Interviewer: The target is a gammaproteobacterial single-stranded DNA-binding protein: MDIQVEIESNEVTIKSGNSARTGKPYQIREQKAYVTLPGQKYPQNIKVTLDDNAAPYAPGLYTVGPDSFFVGRFEDLQMRLRLVPLAKQVVRAAS

The starting binder is a 93-residue minibinder: SRVRRLAEEIEEILDELKDYGIDDVIVDEDDISLLPDGTFEGPVLIKVNGKVYVIPFRIRRPEEILVELVRALEGESDPRVRRIVEEAVRRLQ

Backbone model:
């Protein structure tokens, strides 16, 4: 069973603050999501950071794509989250 | 404070990499915790060509941020990101 991540809404939250060295204000676009990890009873809230100008994720269920994982130069297993929609949604687009 | 000073130092270290392709470095001391064992935990954000990278760290000294940057970015194929990673590796040697 793959780890599932749920996006409930296309709402974007703005995280803002000031950079420590310069005091420069910043804004980062985020979406809330929910993940249920193996061994945990309840879903956990996570934040998904959006690239500048990226469209928000559509509401729905996602998996952690296999290209989230790679081997680092120190021979350690590394991951960077890449959300992949569940395949059922792709079938609807067929002509 | 110790957290503020660390945040300023890691931002300064990463600012030196702007010549290699980093467009923005964001270190917010409000996002950093000092743990009981003396390590600092938090994120740093960098922007490269519109992409926003969240680099988690758990470090004792500010220069260790370069290890965390390499770990977070070395899977990227974008040539600008690869140049940043290679310079970070050079500075770790």
């Amino acid at each position: 069973m793959d780890i599932q991540v749920e996006i409930e809404s296309n709402e974007v939250t703005i995280k803002s603050g000031n950079s420590a060295r310069t005091g420069k204000p910043y804004q980062i676009r985020e979406q809330k999501a929910y993940v249920t990890l193996p061994g945990q009873k309840y879903p956990q809230n996570i934040k998904v950071t959006l690239d500048d100008n990226a469209a928000p994720y559509a509401p729905g269920l996602y998996t952690v794509g296999p290209d989230s994982f790679f081997v680092g130069r120190f021979e350690d297993l590394q991951m960077r989250l890449r959300l992949v929609p569940l395949a059922k949604q792709v079938v609807r687009a067929a002509s | 404070s110790r957290v503020r000073r660390l945040a300023e130092e890691i931002e300064e270290i990463l600012d030196e990499l702007k010549d290699y392709g980093i467009d923005d470095v964001i270190v917010d001391e409000d996002d950093i915790s000092l743990l009981p064992d003396g390590t600092f935990e938090g994120p740093v954000l960098i922007k490269v060509n519109g992409k926003v990278y969240v680099i988690p760290f758990r470090i004792r000294r500010p220069e260790e941020i370069l290890v965390e940057l390499v770990r977070a970015l070395e899977g990227e194929s974008d040539p600008r990101v690869r140049r940043i990673v290679e310079e970070a590796v050079r500075r770790l040697q």

Where do they meet?

Designer: Binder helix 1 lies against target S19, A20 and R21. The binder's strands meet target Y26, I28 and T49 through D52, while helix 2 faces target G72 through R80. All structures and outcomes here are computed, so experiments could disagree.

Interviewer: Does the binder substitution R71F weaken the interaction?

Designer: No, it is predicted to tighten. In helix 2, R71 touches target F74 and Q78 and pairs with target D76. Phenylalanine instead rests against target G72 and R73, and the binder shifts. A flat ring plausibly suits the exposed surface at a glycine. This mutant becomes the incumbent, the design that further substitutions build on and are compared with.

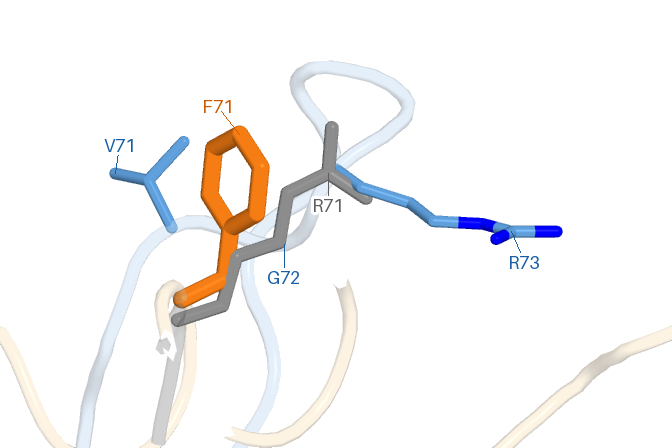
R71F near target V71, G72 and R73, with the old binder overlaid on the new pose (old side chain gray, new orange, target blue). Throughout, dashed lines are the polar contacts of just the one model drawn; the text follows the consensus of the predictions, so the two can differ.

Interviewer: What does R58W do to binding?

Designer: Decline, and a large predicted one. On strand 4, R58 lies against target F74 and forms a salt bridge with target D76. Tryptophan loses both, keeping only the backbone hydrogen bond to target R73.

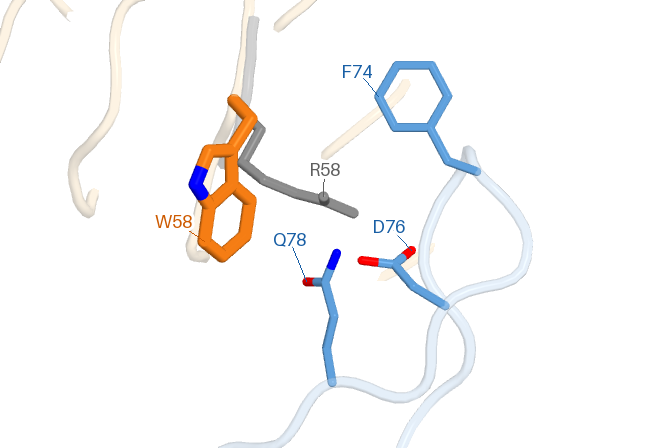
R58W beside target F74, D76 and Q78.

Interviewer: Can R58L be regarded as beneficial?

Designer: No, it is modelled as detrimental, though less so than tryptophan. Leucine also keeps the backbone bond but gives up target F74 and D76.

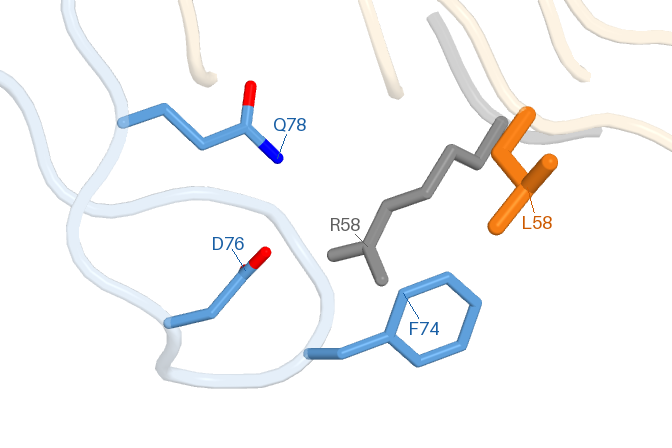
R58L beside target F74, D76 and Q78.

Interviewer: If the binder carried R58Y, would binding strengthen?

Designer: No, it is expected to weaken. Tyrosine preserves the backbone bond and the contact with target F74, yet cannot form the salt bridge. Every replacement loses that pairing with target D76, suggesting that the positive charge matters.

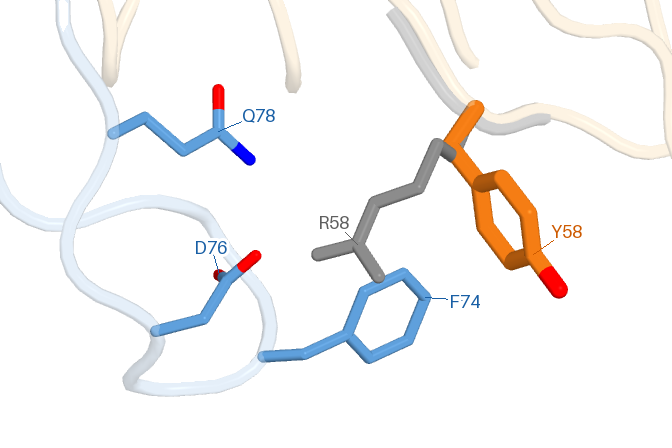
R58Y beside target F74, D76 and Q78.

Interviewer: Up, down or flat for V52T?

Designer: Sharply down, in the prediction. V52, on strand 4, nestles against target T49 and D51. Threonine retains the T49 contact and the backbone bond to D51, but stops packing against D51. The shapes are similar, so the hydroxyl may be unwelcome where a methyl sat.

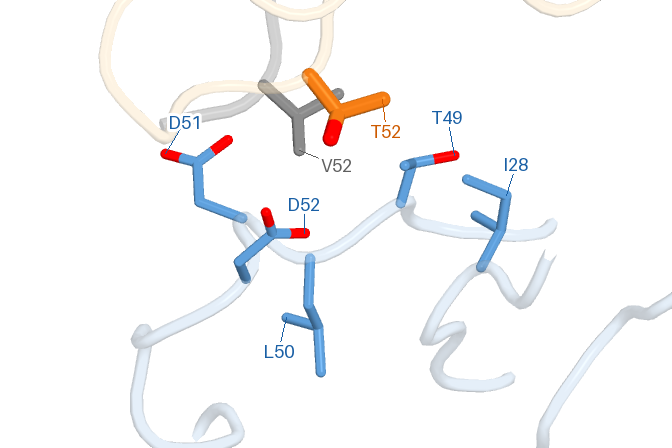
V52T among target I28, T49, L50, D51 and D52.

Interviewer: Does P56F/I59V weaken the interaction?

Designer: Yes, greatly, according to the model. On strand 4, P56 sits against target F70, whereas phenylalanine only grazes target Q78. Valine loses I59's faint touch on target R73. The lost F70 contact may matter, but the substitutions cannot be judged separately.

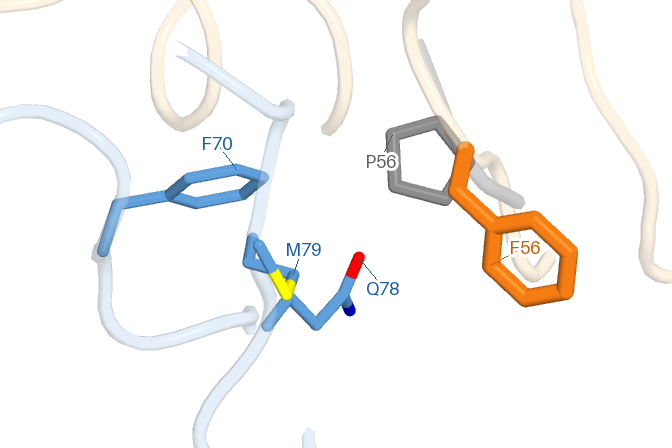
P56F near target F70, Q78 and M79.

Interviewer: A verdict on E11T?

Designer: Decline, predicted to be steep. From helix 1, E11 hydrogen-bonds to target S19 and the backbone of target R21, and leans on R21. Threonine merely brushes R21. Short and uncharged, it probably cannot replace the carboxylate.

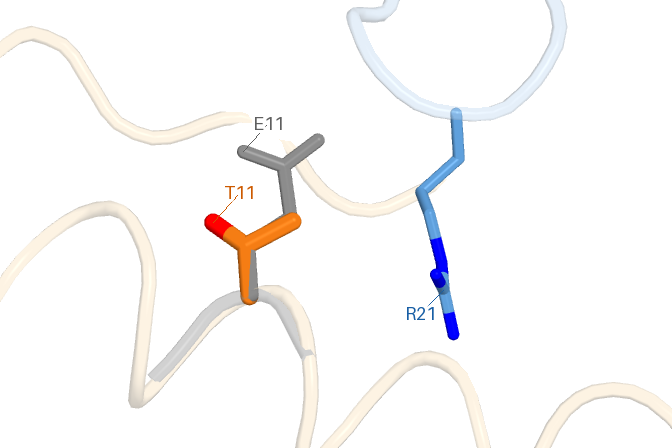
E11T near target R21, with the old binder overlaid on the new pose.

Interviewer: Is K51G beneficial?

Designer: No, it is computed to be detrimental. K51, on strand 4, lies along target D51, which glycine hardly reaches. The pose moves, and binder P56 leaves target F70. Lost packing or a looser backbone could be responsible.

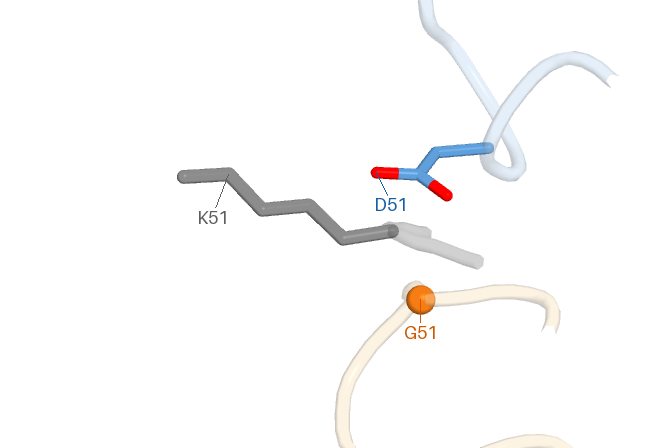
K51G beside target D51.

Interviewer: Would D15E/I22L make binding stronger?

Designer: No, the model has it weakening. D15, in helix 1, forms a salt bridge with target R21 that glutamate fails to keep, despite its matching charge. Loop position 22 has no lasting target contact either way. The binder shifts, and either substitution could contribute.

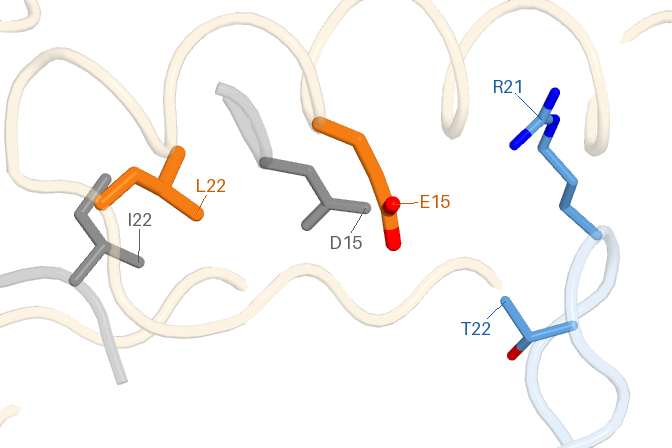
D15E/I22L with target R21 and T22.

Interviewer: Up, down or flat for F71L/L73F?

Designer: Down, as modelled. In helix 2, leucine 71 trades the ring's contacts with target G72 and R73 for target F74, while position 73 only skims target R80 before and after. The pose changes too. This fits a preference for a ring at 71 without isolating it.

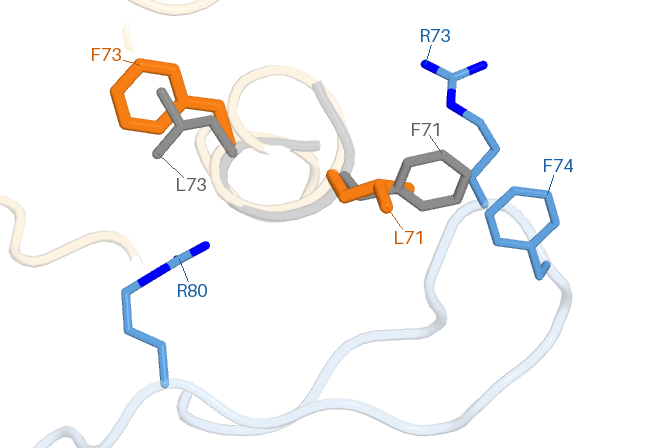
F71L/L73F near target R73, F74 and R80, with the old binder overlaid on the new pose.

Interviewer: Does I26P/L45K weaken the interaction?

Designer: Yes, severely in the prediction, with no reliable placement of the binder. In the incumbent, I26 on strand 1 touches target Y26 and I28, and L45 on strand 3 also touches I28. Proline can disrupt a strand and lysine brings charge to a nonpolar patch, but both explanations are conjecture.

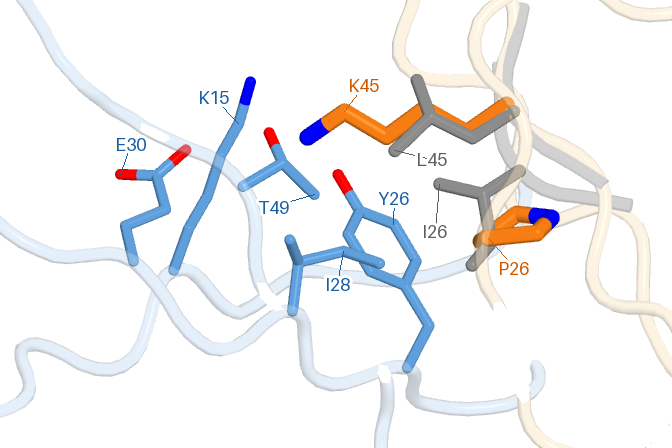
I26P/L45K overlaid on the earlier pose, with target K15, Y26, I28, E30 and T49.

Interviewer: And L45K/F71R?

Designer: Decline, a large one by the model. Lysine 45 still touches target I28 and pairs with target E30, but approaches the like-charged target K15. Arginine 71 abandons target G72 and R73, scarcely meeting target F70 and Q78, and the binder shifts. Since arginine already fared worse than phenylalanine at 71, lysine's share is unclear.

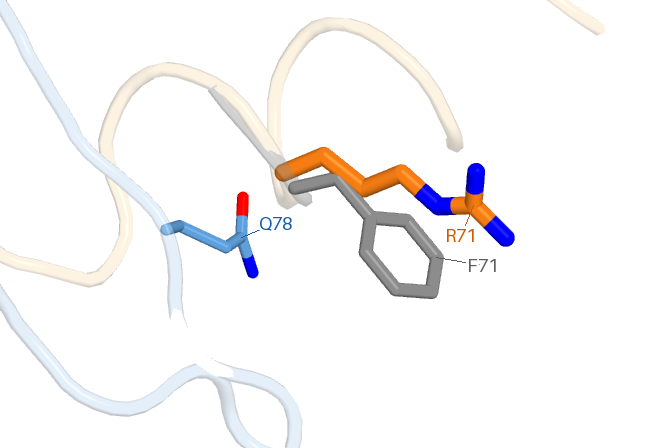
F71R near target Q78, with the old binder overlaid on the new pose.

Interviewer: Can V67E/A72F be considered beneficial?

Designer: Yes, it is predicted to be. Both sit in helix 2. V67 simply touches target R73, whereas glutamate forms a salt bridge with it. Phenylalanine 72 keeps alanine's contact with target F70 and backbone bond to target R80, and adds packing against R80. An acid and a ring both make sensible arginine partners, though neither can take sole credit. This mutant is the new incumbent.

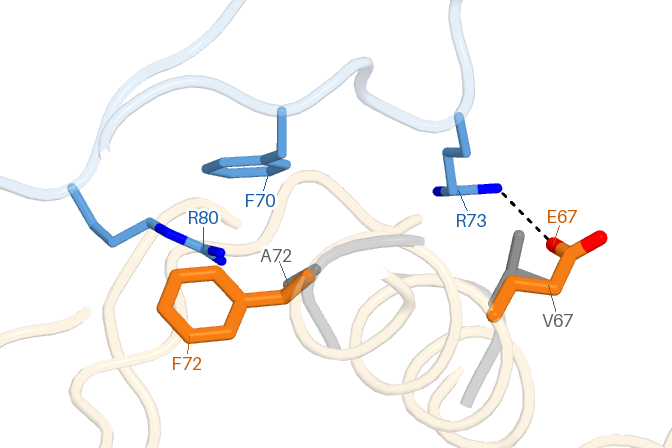
V67E/A72F with target F70, R73 and R80.

Interviewer: With E11P/E29Q, would binding get stronger?

Designer: No, it is expected to weaken considerably. Proline loses E11's hydrogen bonds to target S19, A20 and R21, and may distort helix 1. In the loop, glutamine loses E29's light touch on target A20. The pose shifts. The earlier E11T result makes position 11 the likelier cause.

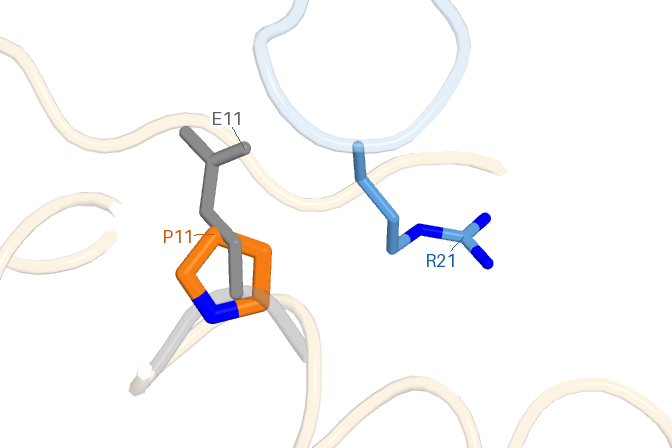
E11P near target R21, with the old binder overlaid on the new pose.

Interviewer: Up, down or flat for R4I/E8W?

Designer: About flat, in the model, so the incumbent stays. In helix 1, position 4 has no persistent target contact either way. Tryptophan extends E8's packing on target A20 to target R21, but binder E11 loses its bonds to their backbone. Gains and losses may cancel.

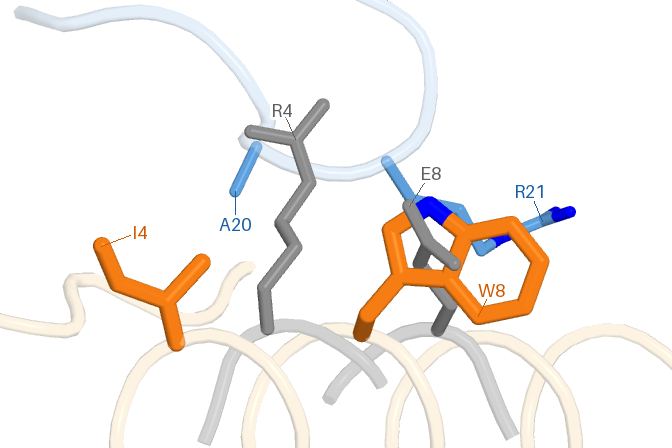
R4I/E8W with target A20 and R21.

Interviewer: Does A7Y/F72W weaken the interaction?

Designer: Yes, the predicted loss is large, and the model finds no dependable pose. In the incumbent, A7 in helix 1 just brushes target A20, while F72 fits against target F70 and R80. Either larger side chain might crowd the interface, but there are no trustworthy new contacts to check.

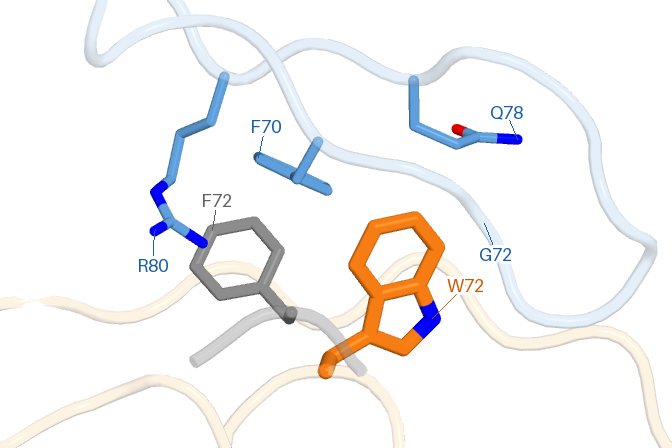
F72W with target F70, G72, Q78 and R80.

Interviewer: A verdict on the effect of E11D?

Designer: None, or nearly none, in the prediction. Aspartate keeps the hydrogen bonds to target S19 and the R21 backbone, and still leans on R21, losing the bond to target A20. Alongside threonine and proline, this suggests that the carboxylate matters more than its reach. The incumbent stays.

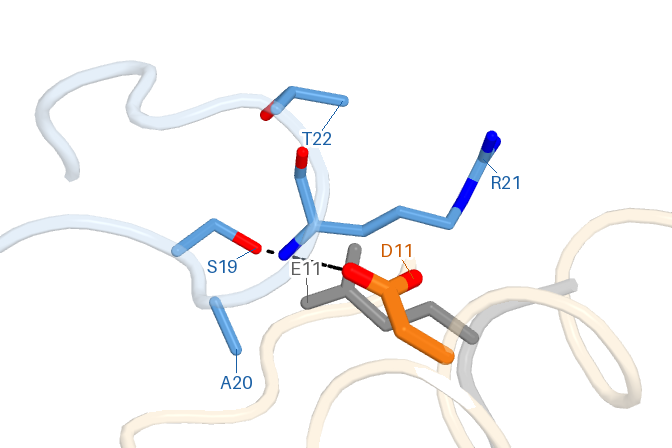
E11D beside target S19, A20, R21 and T22.

Interviewer: Which design comes out best overall?

Designer: The one carrying V67E/R71F/A72F. Its predicted binding is far better than the starting binder's, and its interface is modelled with confidence.

Its sequence is: SRVRRLAEEIEEILDELKDYGIDDVIVDEDDISLLPDGTFEGPVLIKVNGKVYVIPFRIRRPEEILEELVFFLEGESDPRVRRIVEEAVRRLQ

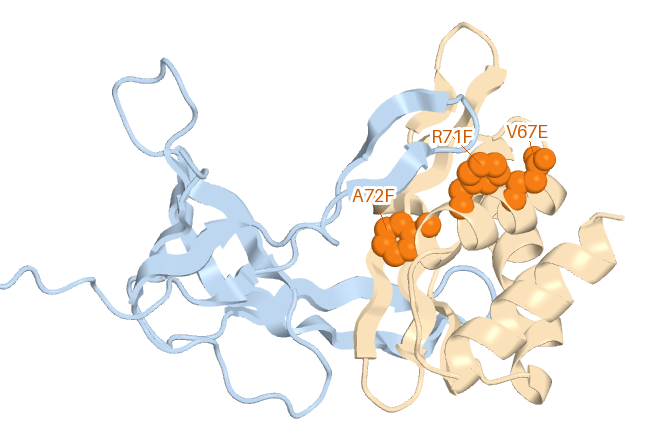
The final complex, target pale blue and binder pale orange, with side chains that differ from the start as orange spheres.

Interviewer: So what does this target want from a binder?

Designer: The predictions favor phenylalanine at binder position 71, against target G72 and R73. They also favor glutamate 67 and phenylalanine 72 together, meeting target R73, F70 and R80. Binder acids E64 and E68 add further pairing with target R73. On strand 4, they favor arginine 58 for target D76, and valine 52 and lysine 51 around target T49 and D51. In helix 1, they favor either acid at 11 for target S19 and R21.

They disfavor neutral replacements at 58 or 11, threonine at 52 and glycine at 51. More tentatively, because the evidence comes from paired substitutions, they favor keeping binder D15, I26, L45 and P56, and avoiding extra bulk at 7 and 72 together.